A binder for this site on a halobacterial short-chain dehydrogenase/reductase (SDR) had to meet a mixed surface of helices and loops, where acidic and basic side chains lay among small hydrophobic patches. Burying such charges costs hydration, which new interactions must repay. All structures and binding outcomes here were computational predictions, untested by experiment.

Target sequence: MRSDSTAVVTGGGRGIGQAIAVELAKDGADVVLAGIDEGGMEETVSLIESEGQRAIDQYTDLKHYESVQSSIDTALEEFESIDILVNNAGIAGPTASCEEVSVEEWDDTIDVNLRGPFFACKEVLPVMKAQQYGRIVNVASVTGKRPLEQRTPYAATKMGLIGFTRTLAAEVGEYNINVNAICPGSVDGPRIRRVFEQKAESTGQSYEDVRQAAESESPRGELVEREDIAELAAFLCSDESERITGQDLNVSAGKVMY

Starting nanobody: QVQLQESGGGLVQPGGSLRLSCTASESIYDFDSVGWYRQISGKERELVARINLNSNSTDYSDSVKGRFTITRDNTKNTVYLQMNSLKRGDTAVYYCNANLDYERGLAFIWGQGTQVTVSS

Modelled complex:
Amino acid sequence: MRSDSTAVVTGGGRGIGQAIAVELAKDGADVVLAGIDEGGMEETVSLIESEGQRAIDQYTDLKHYESVQSSIDTALEEFESIDILVNNAGIAGPTASCEEVSVEEWDDTIDVNLRGPFFACKEVLPVMKAQQYGRIVNVASVTGKRPLEQRTPYAATKMGLIGFTRTLAAEVGEYNINVNAICPGSVDGPRIRRVFEQKAESTGQSYEDVRQAAESESPRGELVEREDIAELAAFLCSDESERITGQDLNVSAGKVMY
Amino acid sequence: QVQLQESGGGLVQPGGSLRLSCTASESIYDFDSVGWYRQISGKERELVARINLNSNSTDYSDSVKGRFTITRDNTKNTVYLQMNSLKRGDTAVYYCNANLDYERGLAFIWGQGTQVTVSS
Repeated sequence: MRSDSTAVVTGGGRGIGQAIAVELAKDGADVVLAGIDEGGMEETVSLIESEGQRAIDQYTDLKHYESVQSSIDTALEEFESIDILVNNAGIAGPTASCEEVSVEEWDDTIDVNLRGPFFACKEVLPVMKAQQYGRIVNVASVTGKRPLEQRTPYAATKMGLIGFTRTLAAEVGEYNINVNAICPGSVDGPRIRRVFEQKAESTGQSYEDVRQAAESESPRGELVEREDIAELAAFLCSDESERITGQDLNVSAGKVMY
Repeated sequence: QVQLQESGGGLVQPGGSLRLSCTASESIYDFDSVGWYRQISGKERELVARINLNSNSTDYSDSVKGRFTITRDNTKNTVYLQMNSLKRGDTAVYYCNANLDYERGLAFIWGQGTQVTVSS
């Protein structure tokens, strides 16, 4: 990780985004948290400051271009550069047969998961080009590479991020800007544990049996940890990965190999 | 386990207003959405309003659009339903629901409900 780096992280108030923000701070970055989870962002600011780095949080609604624009302007006022952009914010979208997905739910999913990362990139790229340096990491998913029934809007956005990543990397490589995607599998945390609890209760299975079944779906026999994602993100943002660009890297404990 | 508690129901005249509250016993940030459903006597439970916790997008049934507003207070783990221009047809038990949709399945929590009665 370069010292004196400034990172913008979307969705940094909890989960994977929080872990990435903290890992970048451990590597010497100051961090701007851009999102709508004000309480969670305050927590992340405290964690980053405990690592000896500066952090600010900025309310940012990714559905609105002017909100993204304002957040990037604030980042530049505070830190004078933007070296790293992590597009992590996202929503699950609806669970429904494709024809039963409402237009509004479809639009909401597209706007946050795909249009928002475009807005952020649109704003940071002129800065990164002038700097002749940048690292962009898009948090996609293995969903879409592997089908997930009833999740067409989510899958479309996460696969769209991969196409966006590849094309943008080709455009900006001459400016010393790398663009990569990370594709998480099933990540351990409060969300998946609640799903395991619900399934155990509804089926009469023990929690441990439900969890074991999910774990056995990968060659490693494990769920992914948010720190696994964060460590790869920090590596992709470092000088050690200078020649890695345009890639979509799975972190799935081997569940998805393509 | 997270529990949801509704409050704010009661008796009101047509054209009146009520504000329902749904307070979670602990953080609900791990859920995707919180919504209000109602069960009119003799009918199936139906969606009234829903807010996505990760986008702040809202969704309303046609029968309440323009009259009801769902909002949230992140500092209090509370979601509100402001009900204006109430009609006799709005009489129902109103339930709060928190929903989590994850690749491995669903998780959800229902409150116990609060009665809203619109009569003169």

Numbering is sequential along each chain, not an antibody scheme. Each candidate carried mutations in the nanobody and was compared with the current lead, initially the starting design.

Mutating aspartate 30 to serine and arginine 104 to histidine was predicted to impair binding severely. Asp30 in CDR1 had formed a salt bridge with target Arg194, and Arg104 in CDR3 another with target Glu217. No reliable pose emerged, and the two effects could not be separated.

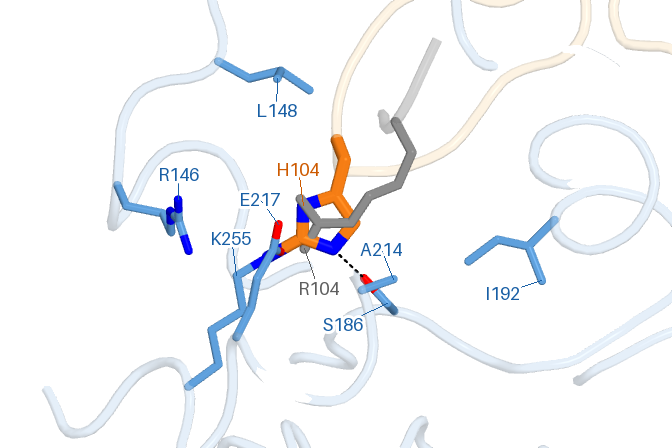
Arginine 104 to histidine near target Glu217 and Lys255, with the old side chain gray, the new orange and target residues blue. Here and below, any dashes link polar atoms that lie close in one sampled model; the description keeps to bonds found in a majority of the models.

With glutamate 103 to threonine alone, predicted binding was greatly reduced. This CDR3 glutamate had rested against target Leu148 and hydrogen-bonded to target Ser186. The complex became uncertain, suggesting that a short, neutral side chain could not replace the long carboxylate.

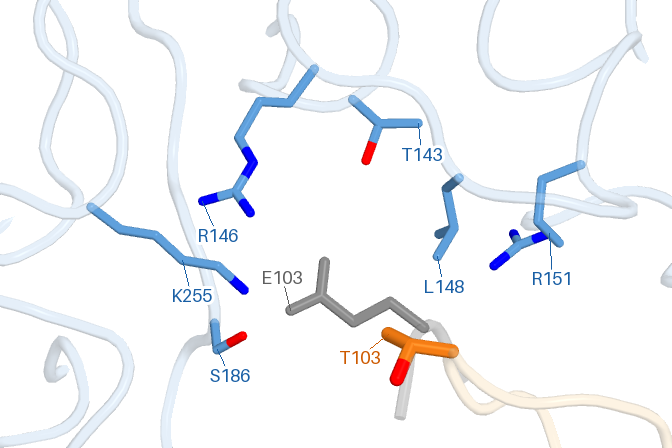
Glutamate 103 to threonine near target Leu148, Ser186 and Lys255.

Tyrosine 29 to phenylalanine, aspartate 30 to glutamate and asparagine 52 to histidine left predicted binding essentially unchanged. Phe29 in CDR1 kept its backbone hydrogen bond to target Arg14 and added packing against the target's Arg14, Ile36 and Asp37. Glu30 preserved the salt bridge but lost target Pro190 and Arg191, while His52 in CDR2 made no lasting contact. Gains and losses may have cancelled, and the lead was retained.

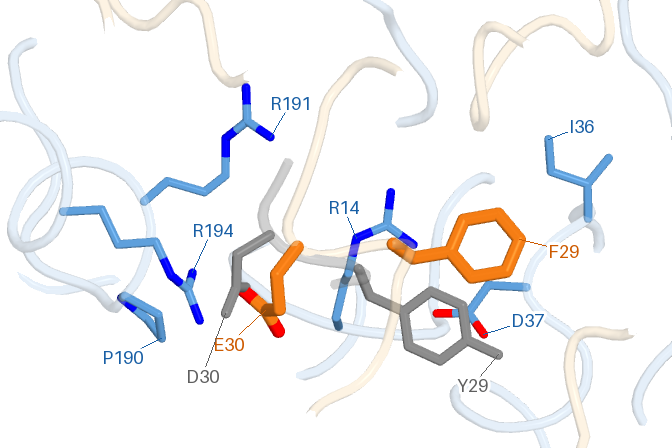
Aspartate 30 to glutamate and tyrosine 29 to phenylalanine near target Arg14 and Arg194.

Serine 27 to glutamate, asparagine 52 to leucine and phenylalanine 108 to leucine were together predicted to be highly damaging. Ser27 and Asn52 had only grazed the target, and Phe108 in CDR3 had bonded to target Gln198 through its backbone. These contacts did not explain why no dependable pose was found.

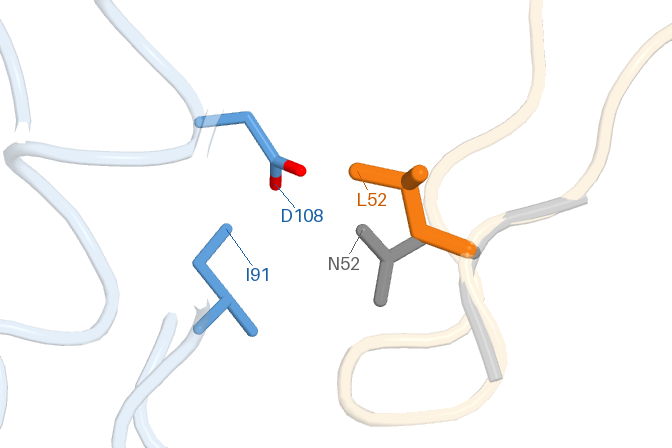
Asparagine 52 to leucine, overlaid on the earlier pose near target Ile91 and Asp108.

Combining leucine 100 to glycine, tyrosine 102 to phenylalanine and leucine 106 to phenylalanine, all in CDR3, sharply reduced predicted binding. Leu100 had lain against the target's Arg191, Arg194 and Val195, Tyr102 had hydrogen-bonded to the backbone of target Val187, and Leu106 had been peripheral. Losing the Leu100 side chain or the tyrosine hydroxyl could have left the pose unresolved.

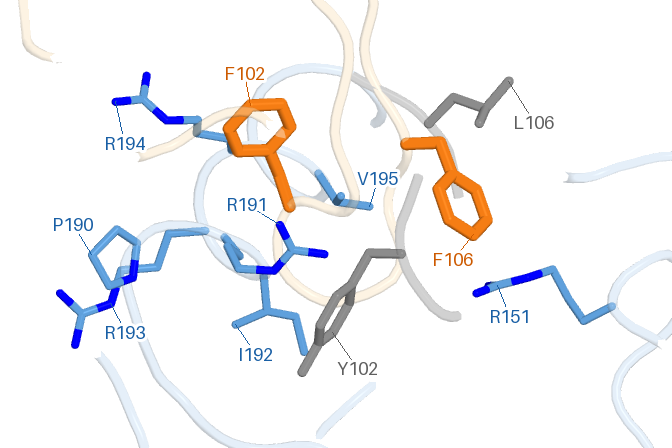
Tyrosine 102 and leucine 106 to phenylalanine, overlaid on the earlier pose near target Arg191, Ile192 and Val195.

Tyrosine 29 to aspartate with leucine 100 to glutamine was predicted to impair binding greatly. Asp29 kept the backbone bond but brought its charge close to target Asp37. Gln100 hydrogen-bonded to the target's Arg191 and Arg194 but no longer packed against Arg194 or Val195. The new bonds apparently did not offset repulsion and lost nonpolar contact.

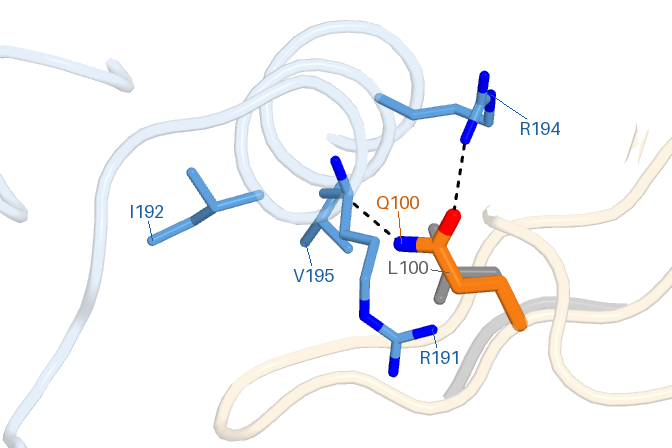
Leucine 100 to glutamine near target Arg191, Arg194 and Val195.

After aspartate 30 to glutamate, phenylalanine 31 to glutamate and tyrosine 102 to glycine, predicted binding was much reduced. Phe31 in CDR1 had leaned on target Arg194, and Tyr102 on the target's Arg191, Ile192 and Val195. Glu30 had been tolerated in another combination, so the missing rings were likelier causes of the uncertain pose.

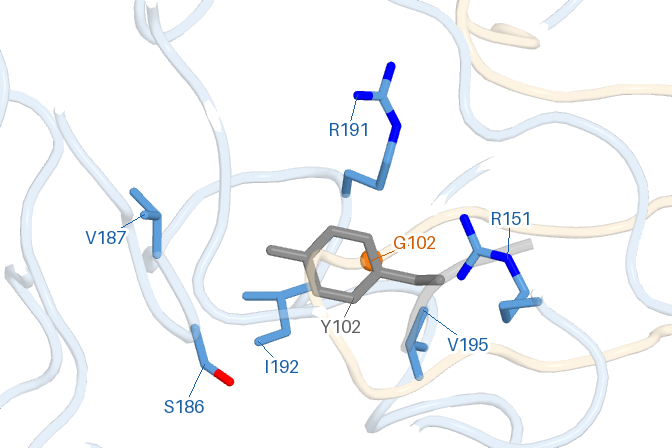
Tyrosine 102 to glycine near target Val187, Ile192 and Val195.

Asparagine 52 to aspartate plus phenylalanine 108 to tryptophan was predicted to be very damaging. No trustworthy complex was obtained. A carboxylate near target Asp108 might have been repelled, or the larger ring might have fitted poorly beside target Gln198.

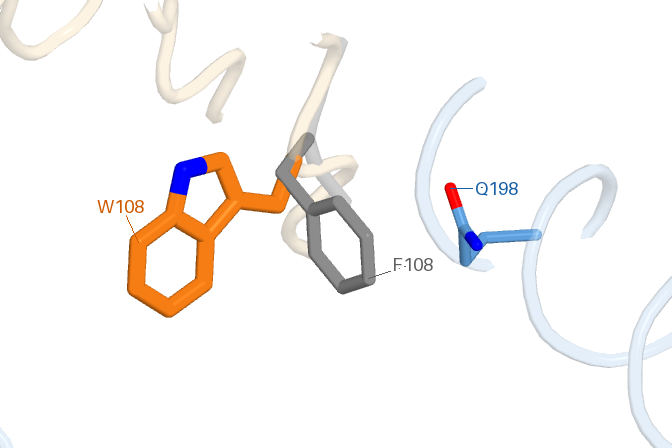
Phenylalanine 108 to tryptophan, overlaid on the earlier pose near target Gln198.

Pairing serine 55 to threonine with phenylalanine 108 to tryptophan greatly reduced predicted binding. Ser55 in CDR2 had hydrogen-bonded to target Asp108 and, through backbone, to target Lys63. The pose was again unreliable, casting suspicion on the recurring tryptophan without clearing the threonine.

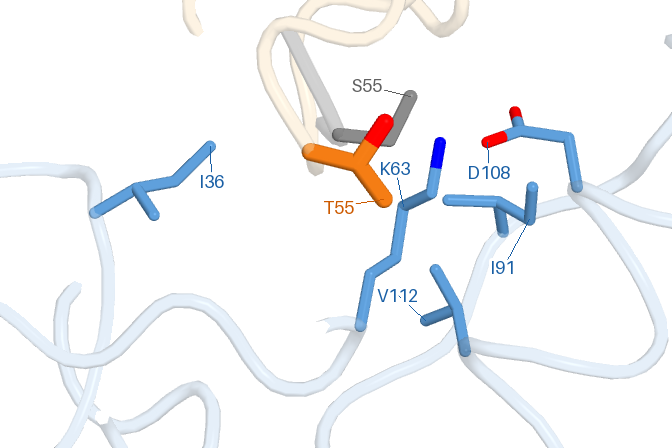
Serine 55 to threonine near target Lys63, Ile91 and Asp108.

Tyrosine 29 to histidine, aspartate 32 to tryptophan and glutamate 103 to isoleucine were jointly predicted to impair binding severely. The candidate, which could not be placed with confidence, lacked two carboxylates: Asp32 in CDR1, which had paired with target Arg191, and Glu103. Either loss could have contributed.

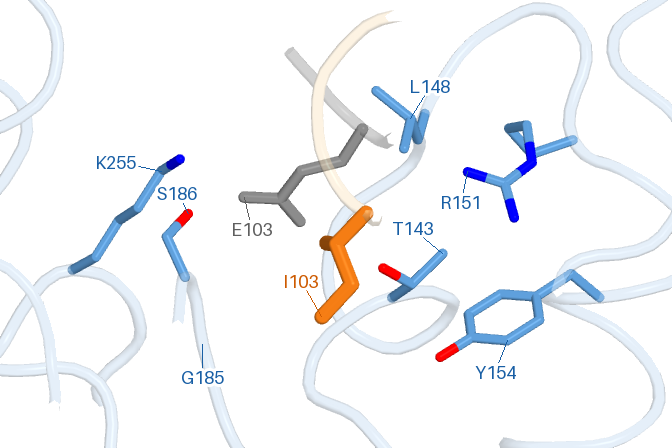
Glutamate 103 to isoleucine near target Leu148, Ser186 and Lys255.

On its own, tyrosine 102 to arginine was predicted to be highly damaging. It replaced a ring seated against the target's Ile192 and Val195 with a flexible cation beside target Arg191, and no convincing pose remained. Together with the phenylalanine and glycine variants, this suggested that both ring and hydroxyl mattered.

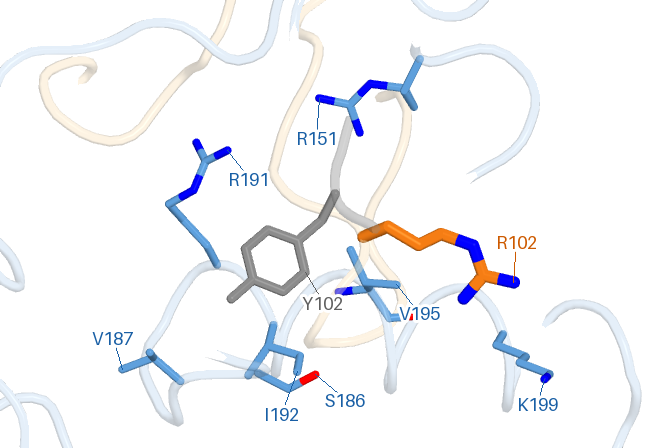
Tyrosine 102 to arginine, overlaid on the earlier pose near target Val187, Arg191 and Ile192.

With phenylalanine 31 to glutamate, asparagine 52 to isoleucine and serine 55 to isoleucine, predicted binding fell steeply. The model gave no clear complex. Isoleucine lacked the serine hydroxyl for target Asp108, and glutamate lacked the ring for target Arg194, but neither change was isolated.

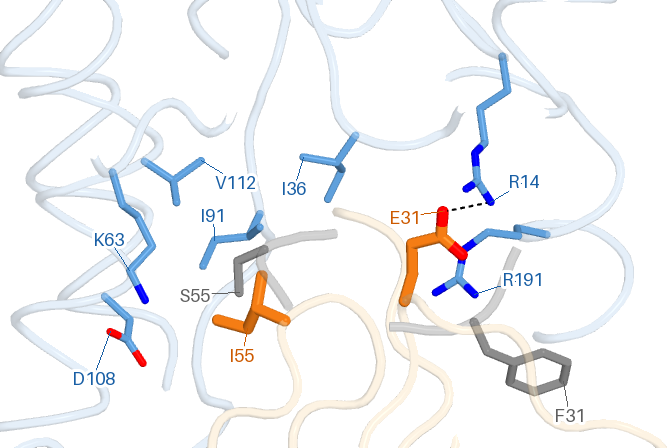
Serine 55 to isoleucine and phenylalanine 31 to glutamate near target Lys63, Asp108 and Arg191.

Tyrosine 29 to phenylalanine with phenylalanine 108 to tyrosine was predicted to improve binding. Phe29 kept its backbone bond and added packing against the target's Arg14 and Asp37, while Tyr108 packed against target Gln198. Better seating of either ring could have been responsible, and both mutations entered the current lead.

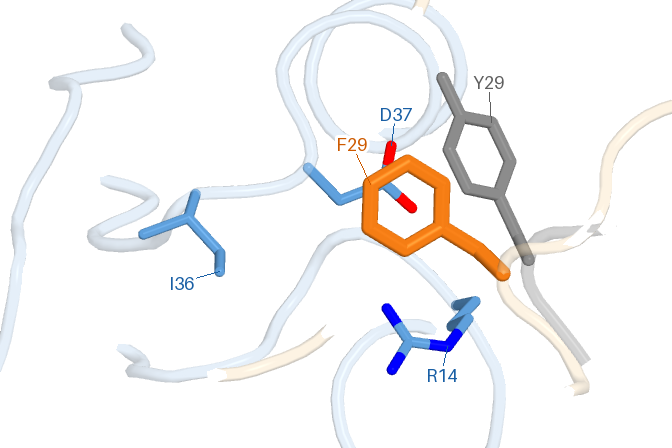
Tyrosine 29 to phenylalanine near target Arg14, Ile36 and Asp37.

Phenylalanine 29 to asparagine, phenylalanine 31 to leucine and asparagine 52 to lysine reduced predicted binding drastically. The pose became indeterminate, possibly because CDR1 lost the flat rings that had rested on the target's Arg14 and Arg194, although the lysine could also have contributed.

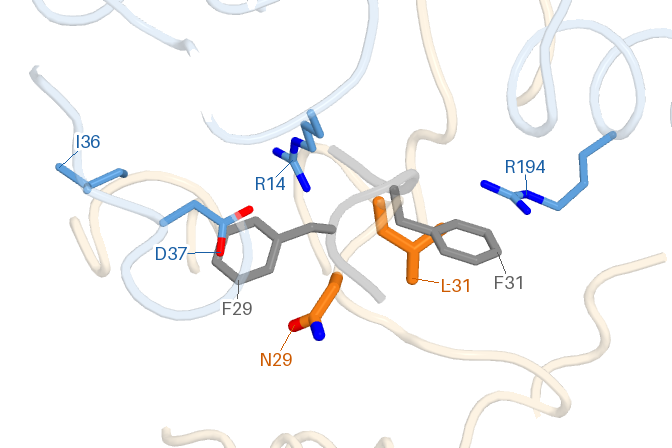
Phenylalanine 29 to asparagine and phenylalanine 31 to leucine near target Arg14 and Arg194.

Arginine 104 to glycine alone was predicted to be advantageous. In the current lead, Arg104 had only brushed target Glu217, and glycine likewise made little contact. However, nanobody Asp101 gained a salt bridge with target Arg151, although Leu100 lost touch with target Val195. Removing a bulky cation from basic surroundings may have let CDR3 settle differently. Gly104 was carried forward.

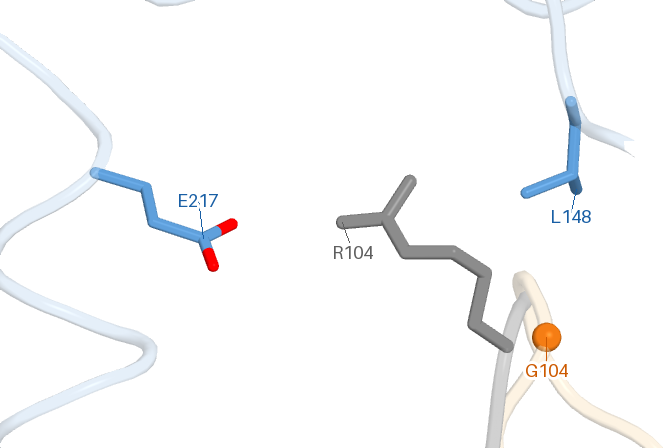
Arginine 104 to glycine near target Leu148 and Glu217.

With aspartate 101 to glutamate, glycine 105 to leucine and tyrosine 108 to threonine, predicted binding was improved. Glu101 kept the salt bridge to target Arg151 but released target Thr95. Leu105 covered the target's Val195, Phe196 and Lys199, which glycine had scarcely reached, whereas Thr108 largely withdrew from target Gln198. The added hydrophobic burial was a plausible but unproven cause, and all three CDR3 mutations were kept.

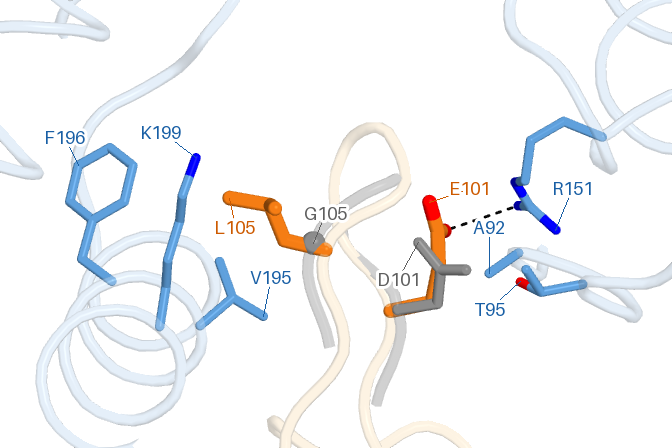
Aspartate 101 to glutamate and glycine 105 to leucine near target Arg151, Val195, Phe196 and Lys199.

Serine 55 to threonine, by itself, was predicted to impair binding. Thr55 still packed against the target's Lys63 and Ile91 but lost the hydrogen bonds to its Lys63 and Asp108, and neighbouring CDR2 packing loosened. Branching probably disturbed a snug polar fit, consistent with the earlier threonine and isoleucine candidates. Ser55 was retained.

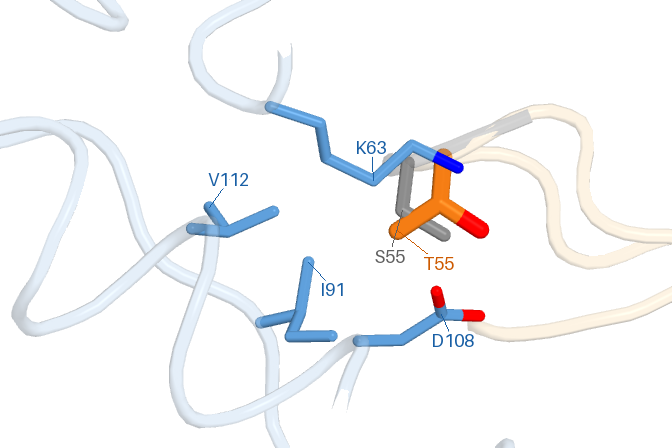
Serine 55 to threonine near target Lys63, Ile91 and Asp108.

The best design carried Phe29, Glu101, Gly104, Leu105 and Thr108. Its modelled interface was confident, and its predicted binding was greatly improved over the start.

Final nanobody: QVQLQESGGGLVQPGGSLRLSCTASESIFDFDSVGWYRQISGKERELVARINLNSNSTDYSDSVKGRFTITRDNTKNTVYLQMNSLKRGDTAVYYCNANLEYEGLLATIWGQGTQVTVSS

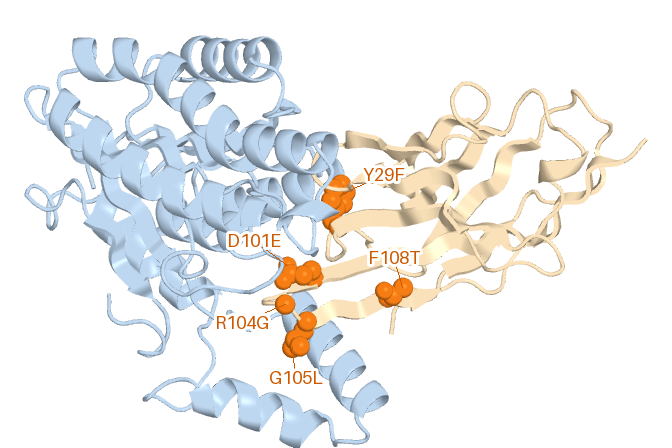
The final complex, with the target pale blue, the nanobody pale orange and side chains differing from the start as orange spheres.

Overall, the predictions favored nanobody carboxylates facing the target's basic residues: Asp32 at Arg191, Glu101 at Arg151, and Glu103 at Ser186 and Lys255. They favored Tyr102 reaching the backbone of target Val187, leucines at 100 and 105 around target Val195, and rings at 29 and 31 against the target's arginines. A small, unbranched Ser55 suited target Lys63 and Asp108, and glycine was preferred to arginine at 104.

The clearest changes to avoid, each tested alone, were arginine at 102 and threonine at 103 or 55. Aspartate at 29, glutamine at 100 and tryptophan at 108 were also disfavored, though only in combination with other mutations.